# Substitutions in a minibinder against UPF0102 protein UV73_C0011G0003

The target was UPF0102 protein UV73_C0011G0003, from the Patescibacteria group.

Target sequence: MKKFNRATGRLAEDMATDALLKNGFKIIQRNYANRYGEIDIIAKDGETVVFIEVKAKTGNRFGTPEEMINRKKLTKIRQMAEIYMSDKNSLCRIDVVAIILNNNKQLVSLSHYRNVY

Starting minibinder: MTAEEARRELRRLRDEDPDAYQAVFEAAFEELSEVARREGLPWTFFGFYHLAGPAYERERARRGQ

Co-folded model of the target and the binder:
């Protein structure tokens, strides 16, 4: 399910950013937008440019990675990545950071799914 | 066609024929994704454009060229 308010989405994105930094990623940009949509986080993992979708949910567990990001959304991220990369030929991948919060907006779990299709 | 020619054609389609753009982009990226997943590796857009040329020709054929 999509996030349903801006404050909860911003909190989850901050949590994802912190987790990425702790794992040695460098943050290039957040909330990159163009006419196709928005990419939540663009980061580097070594030399690889990583396009990151943050999914947040209150209460329950997420299902499979496929249930967290549908094909239409994935295609939009890929198209936005093409525009972002322009003439650069760096290694690229798409990751999902899935965050479950409780009703008090406290972190219940954070899972990082690498190389999502 | 070359990867650079495919890049230029795909960007032209993006503005001039969005349905064709979408079809070519999806077909080429599906092939790229299959290779990347099998190898366990990230991709590059240079590699994507190498696949976009053949995908472009297949879409033209599908449209009755």
């Amino acid at each position: 399910m999509k996030k349903f308010n801006r404050a909860t989405g911003r909190l989850a994105e901050d949590m994802a950013t912190d987790a990425l930094l702790k794992n040695g990623f460098k943050i290039i940009q957040r909330n990159y937008a163009n006419r196709y949509g928005e990419i939540d986080i663009i980061a580097k993992d070594g030399e690889t440019v990583v396009f990151i979708e943050v999914k947040a949910k209150t209460g329950n567990r997420f299902g499979t990675p496929e249930e967290m990001i549908n094909r239409k959304k994935l295609t939009k991220i890929r198209q936005m990545a093409e525009i972002y990369m322009s003439d650069k030929n760096s290694l690229c991948r798409i990751d999902v950071v899935a965050i479950i919060l409780n009703n008090n907006k406290q972190l219940v779990s954070l899972s990082h799914y690498r190389n999502v299709y | 066609m070359t990867a650079e020619e495919a890049r230029r054609e795909l960007r032209r389609l993006r503005d001039e024929d969005p349905d064709a753009y979408q079809a070519v982009f999806e077909a080429a990226f599906e092939e790229l994704s299959e290779v990347a997943r099998r190898e366990g590796l990230p991709w590059t857009f240079f590699g994507f454009y190498h696949l976009a040329g053949p995908a472009y020709e297949r879409e033209r054929a599908r449209r009755g060229q």

All structures and effects on binding described here were predicted by computation, and none was measured.

## 1. F29L, A36V and F46R

In the starting binder, F29 and A36 on helix 2 rested against target R78 and Y117, respectively, while F46 on helix 3 touched target N89 and hydrogen-bonded to it through the backbone. With F29L, A36V and F46R, the design ranked far lower. No reliable complex emerged, so contacts could not show which substitution was responsible.

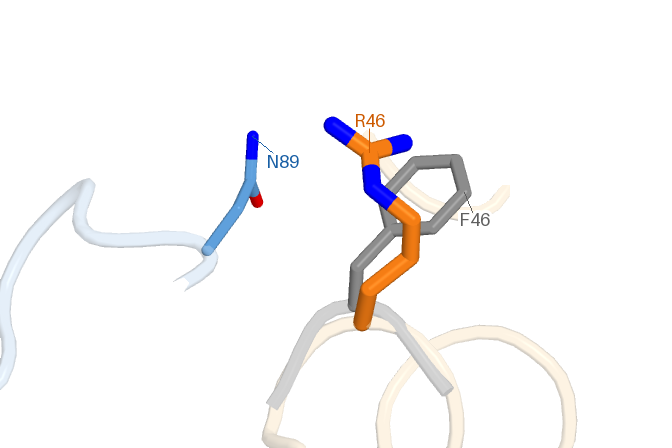
F46R beside target N89, with the old side chain in gray, the new one in orange and the target in blue. Here and below, any dashes link polar atoms that lie close in one sampled model; only those that persist from model to model count as bonds in the text.

## 2. F45K

F45K replaced a helix 3 ring that lay among target A81, E82, M85 and C92. The calculation strongly disfavored it and could no longer place the binder with confidence. This largely nonpolar patch probably suited a ring much better than a charged amine, which is costly to remove from water.

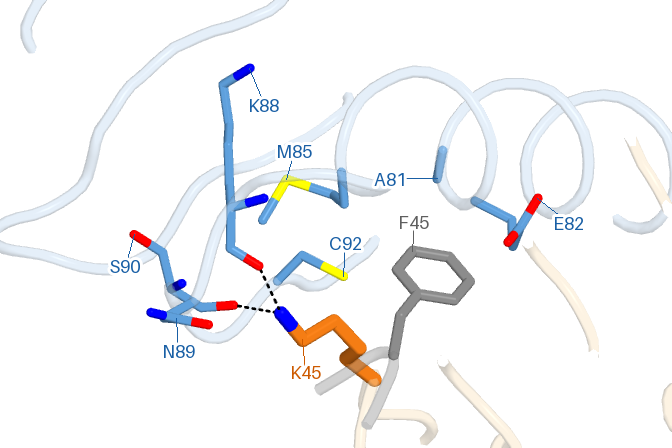
F45K with target A81, E82, M85, C92 and nearby loop residues.

## 3. A36I

A36I enlarged the small binder side chain facing target Y117. The modelled interface improved, making this the best design so far.

Isoleucine still met Y117 and plausibly covered more of its ring. Elsewhere, binder L41 gained a backbone hydrogen bond to target N115. Binder E30 lost its salt bridges to target R71 and R78, and binder T44 its hydrogen bond to target N89.

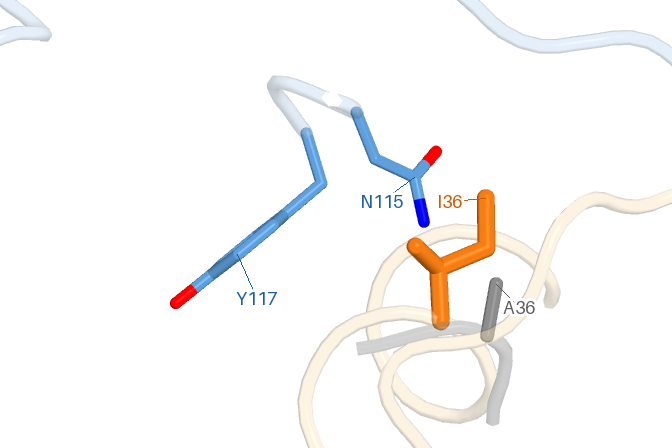
A36I with target N115 and Y117.

## 4. R14M, P18E and L41R

Binder R14, on helix 1, touched target Y36 and I83 and paired with E82, but sat near the like charge of target R35. Binder P18 on helix 2 had no consistent partner, and loop residue L41 bonded through its backbone to target N115. Together, R14M, P18E and L41R ranked higher and were carried forward with A36I.

M14 nestled against target R35, Y36 and I83, with a backbone hydrogen bond to R35. E18 formed a salt bridge with R35 and a hydrogen bond with Y36, while R41 kept the backbone bond. Replacing repulsion near R35 with attraction probably helped, although no substitution was tested alone.

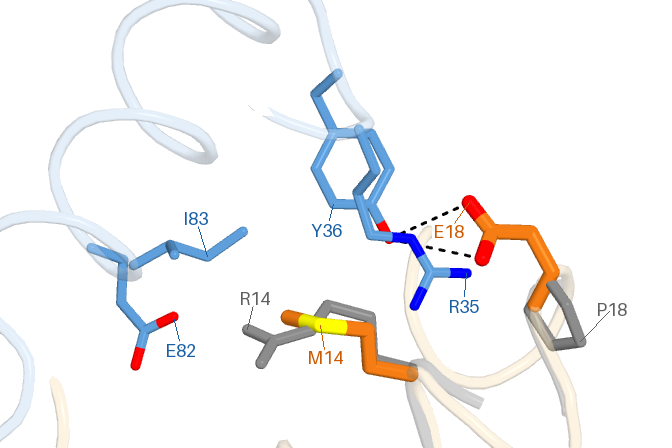
R14M and P18E with target R35, Y36, E82 and I83.

## 5. R11K, Y21K and I36V

This trial combined R11K, Y21K and I36V. Binder R11 on helix 1 had held target E82 by a salt bridge and a hydrogen bond to its backbone. On helix 2, Y21 had leaned on target Y36 and Q79, and I36 on Y117. The modelled interaction became much weaker, with no dependable binding arrangement. Losing the aromatic packing of Y21 may have contributed, but the effects could not be separated.

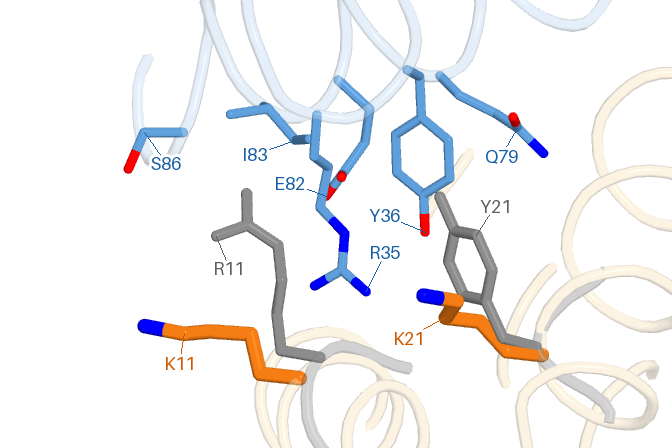
Y21K and R11K, laid onto the earlier design's pose, near target Y36, Q79, E82 and S86.

## 6. F46R

F46R was now made alone, where the binder had both packing and a backbone hydrogen bond with target N89. The ranking was essentially unchanged, and F46 stayed. Arginine still touched N89, though without the hydrogen bond, suggesting that this position did not depend on a ring.

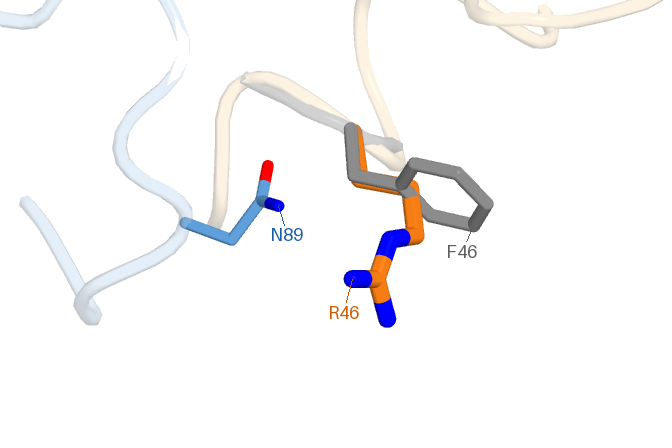
F46R next to target N89.

## 7. S33D

S33D put a charge on helix 2, where serine had hydrogen-bonded to target R78. The design ranked lower, even though aspartate formed salt bridges with target R71 and R78. The contacts did not explain this; the cost of stripping water from a carboxylate here may have outweighed the attraction.

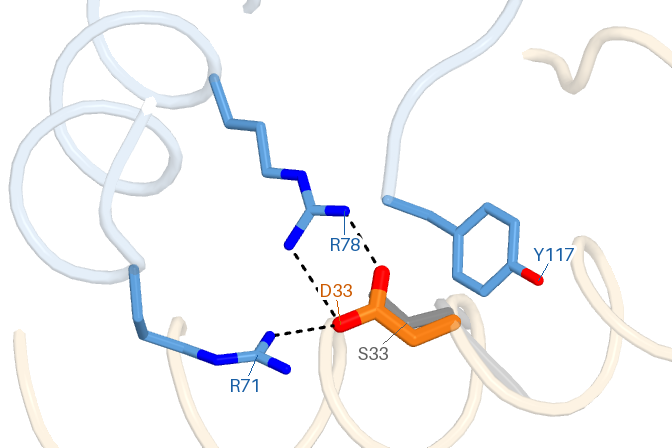
S33D with target R71, R78 and Y117.

## 8. Y21L, F29A and F45S

Y21L, F29A and F45S each removed a binder ring. Y21 had contacted target Y36 and Q79, F29 target R78, and F45 the patch around target M85. The modelled interface deteriorated sharply, leaving the binder's placement uncertain. Trial 2 made the loss of F45 a reasonable suspect, though the other substitutions could also have mattered.

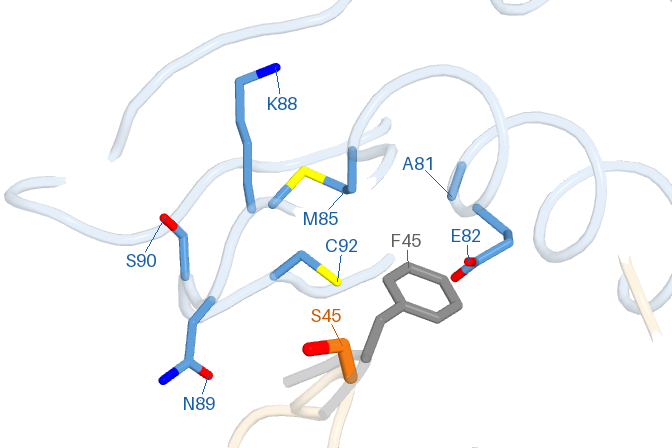
F45S with target A81, E82, M85, C92 and the neighboring loop.

## 9. M14R, E18P and F29L

M14R and E18P restored the starting residues where the binder now engaged target R35, Y36 and I83, and F29L replaced the ring against target R78. This combination ranked far below the best design so far.

R14 regained its salt bridge with target E82 but again approached R35, and P18 made no lasting contact. L29 touched target T75 and R78. The result fitted the charge argument from trial 4, although F29L may have shared the blame.

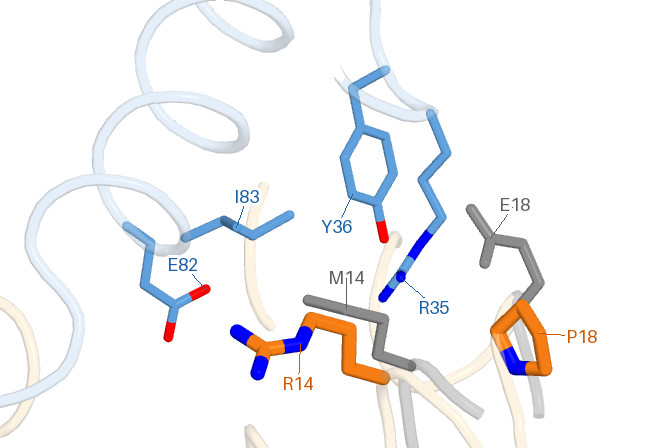
M14R and E18P with target R35, Y36, E82 and I83.

## 10. F29L, I36V and F46R

F29L, I36V and F46R altered the binder residues facing target R78, Y117 and N89, respectively. The variant was heavily disfavored by the calculation.

Each new residue kept its partner, and L29 also reached target T75, but binder R7 lost its hydrogen bonds to target S86 and binder Y21 parted from target Q79. Since F46R alone had been neutral, the likelier causes were leucine at 29, the smaller valine at 36, or the combination.

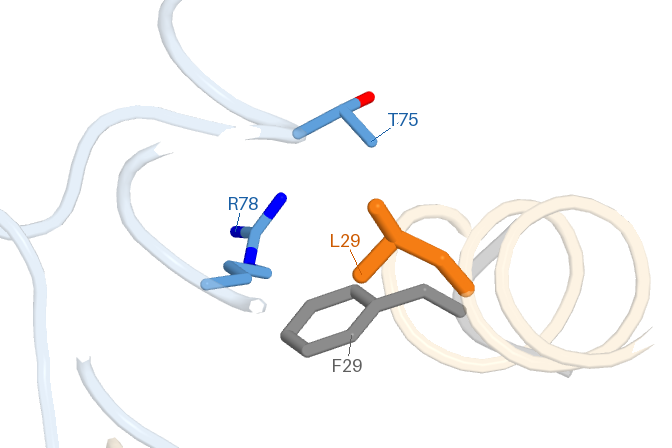
F29L with target T75 and R78.

## 11. F45Y

F45Y added a hydroxyl to the binder ring seated among target A81, E82, M85 and C92. The modelled interaction got weaker.

Tyrosine retained that packing and hydrogen-bonded to the backbone of target R78. However, the preceding binder loop lost the bond from R41 to target N115 and the contact from T44 to target N89. Accommodating the hydroxyl may have shifted the loop, consistent with a site that preferred a fully nonpolar ring.

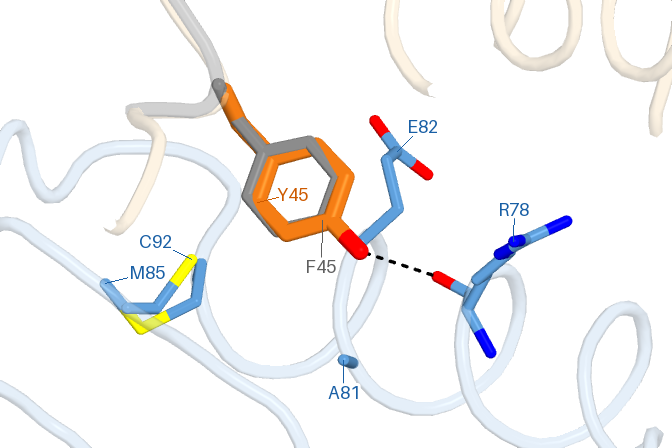
F45Y with target R78, A81, E82, M85 and C92.

## 12. P42I

P42I replaced the loop proline lying against target T48 and L91. The design ranked much lower. Isoleucine kept those contacts and added target R93, while the distant binder R7 let go of target S86 and D87. The local contacts gave no clear reason, but proline restricts the backbone and may have held the loop in a useful shape.

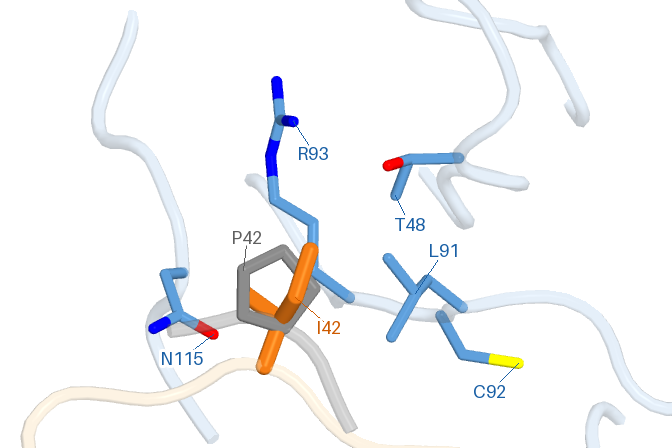
P42I with target T48, L91, C92, R93 and N115.

## 13. F29D

F29D exchanged the binder ring against target R78 for a short acidic side chain. The calculation favored it, and it joined the best design so far.

D29 formed a salt bridge with R78 and a hydrogen bond with target T75, packing against both. Binder S33 gained a hydrogen bond to target R71 and binder W43 reached R78, although binder R7 lost its contacts with target S86 and D87. A carboxylate probably matched this polar, positive surface better than a hydrocarbon did. Placement seemed to matter, since aspartate had been disfavored one helical turn away, at 33.

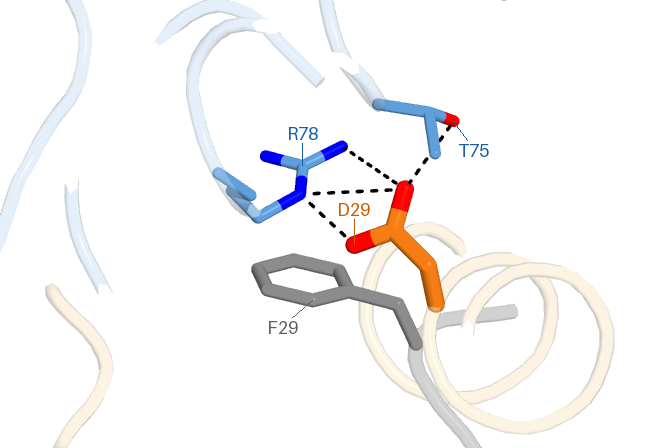
F29D with target T75 and R78.

## 14. F25H

Binder F25 on helix 2 lay across target helix residues T75, R78, Q79 and E82. With F25H, the modelled interface deteriorated greatly. Histidine stayed against R78 and Q79 and hydrogen-bonded to E82, but no longer reached T75. Binder F45 and F46 also lost their backbone bonds with target K88. The new polar contact apparently could not replace the broader nonpolar packing.

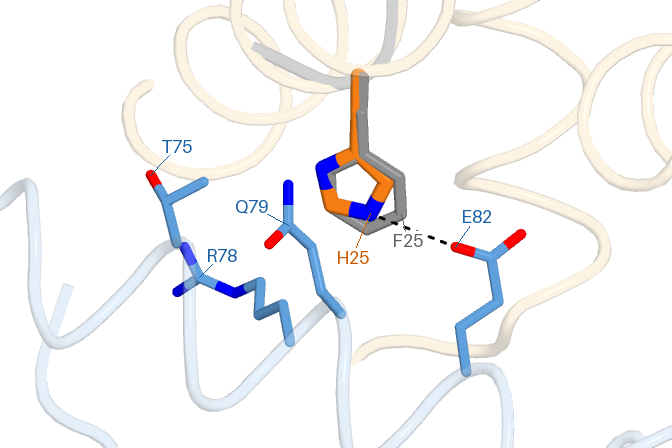
F25H with target T75, R78, Q79 and E82.

## 15. F25W

F25W placed a larger ring on the same stretch of target helix, from T75 to E82. It ranked lower, though the drop was smaller than with histidine. Tryptophan kept R78, Q79 and E82 but missed T75, and binder R7 and R11 ended up near the like charge of target K88. Fit probably mattered more here than size.

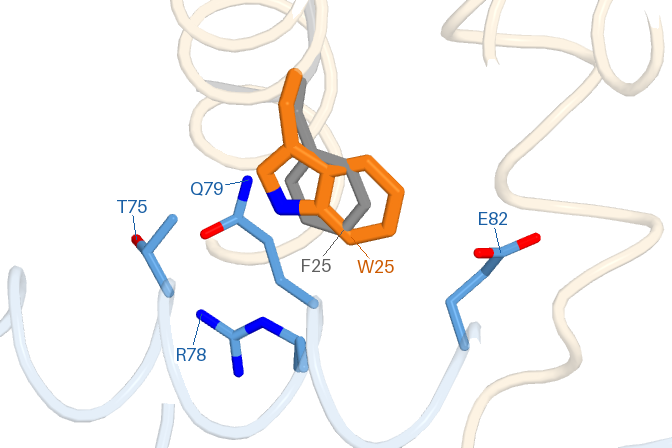
F25W with target T75, R78, Q79 and E82.

## 16. E4Y, F25L and W43F

Binder E4 on helix 1 formed a salt bridge with target K88, and F25 covered the target helix. Loop residue W43 touched target R78, C92, R93 and I94, pairing backbone to backbone with C92. E4Y, F25L and W43F together made the modelled interaction far weaker.

Y4 found no stable partner, and L25 only grazed R78 and Q79. F43 preserved the backbone bond but lost R78 and I94, while binder E18 separated from target R35 and Y36. Reduced packing at 25 and 43 was a plausible cause, though neither was isolated.

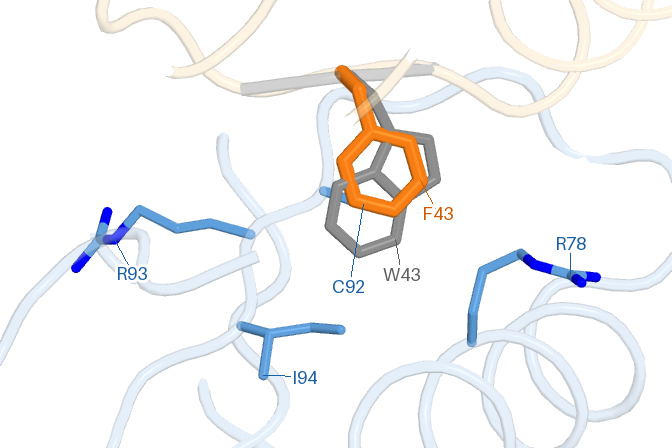
W43F with target R78, C92, R93 and I94.

## 17. E4K

E4K reversed the charge of the binder residue paired with target K88. The design ranked about the same, and E4 was retained. Lysine made no persistent target contact, so that salt bridge probably contributed little.

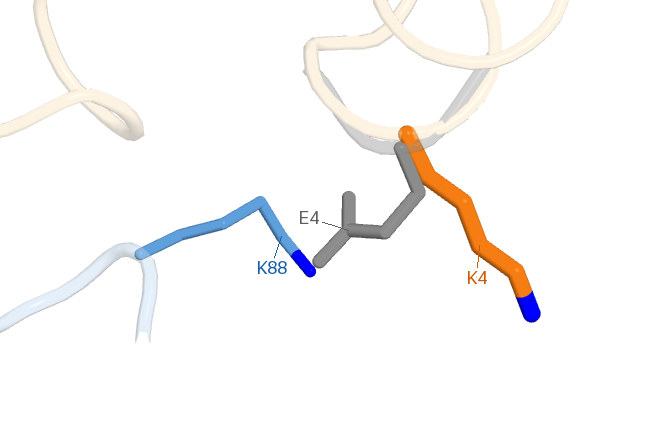
E4K near target K88.

## What this target wants from a binder

The best design overall came from trial 13. It carried R14M, P18E, F29D, A36I and L41R, ranked far higher than the start, and had a confidently predicted interface.

Final sequence: MTAEEARRELRRLMDEDEDAYQAVFEAADEELSEVIRREGRPWTFFGFYHLAGPAYERERARRGQ

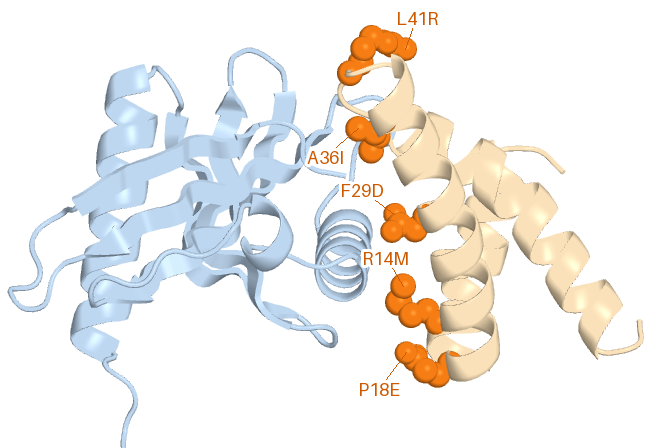
The final complex, with the target in pale blue, the binder in pale orange and the side chains that differ from the start as orange spheres.

The predictions favored phenylalanine at binder position 25, across the target helix, and at 45, in the patch around target M85 and C92. They also favored proline at 42 and isoleucine at 36, against target Y117. Binder W43 linked the target's strand to R78, though its replacement was only tested alongside other substitutions.

Around that packing, the calculation favored well-placed acidic residues: aspartate at 29 facing target T75 and R78, and glutamate at 18 together with uncharged methionine at 14 near target R35. Binder positions 4 and 46 tolerated the substitutions tried alone.

The predictions argued against polar groups at 45, histidine or tryptophan at 25, isoleucine at 42, aspartate at 33 and, less certainly, positive charge beside target R35. An added hydrogen bond or salt bridge did not by itself make the modelled interaction stronger, as S33D, F45Y and F25H each showed.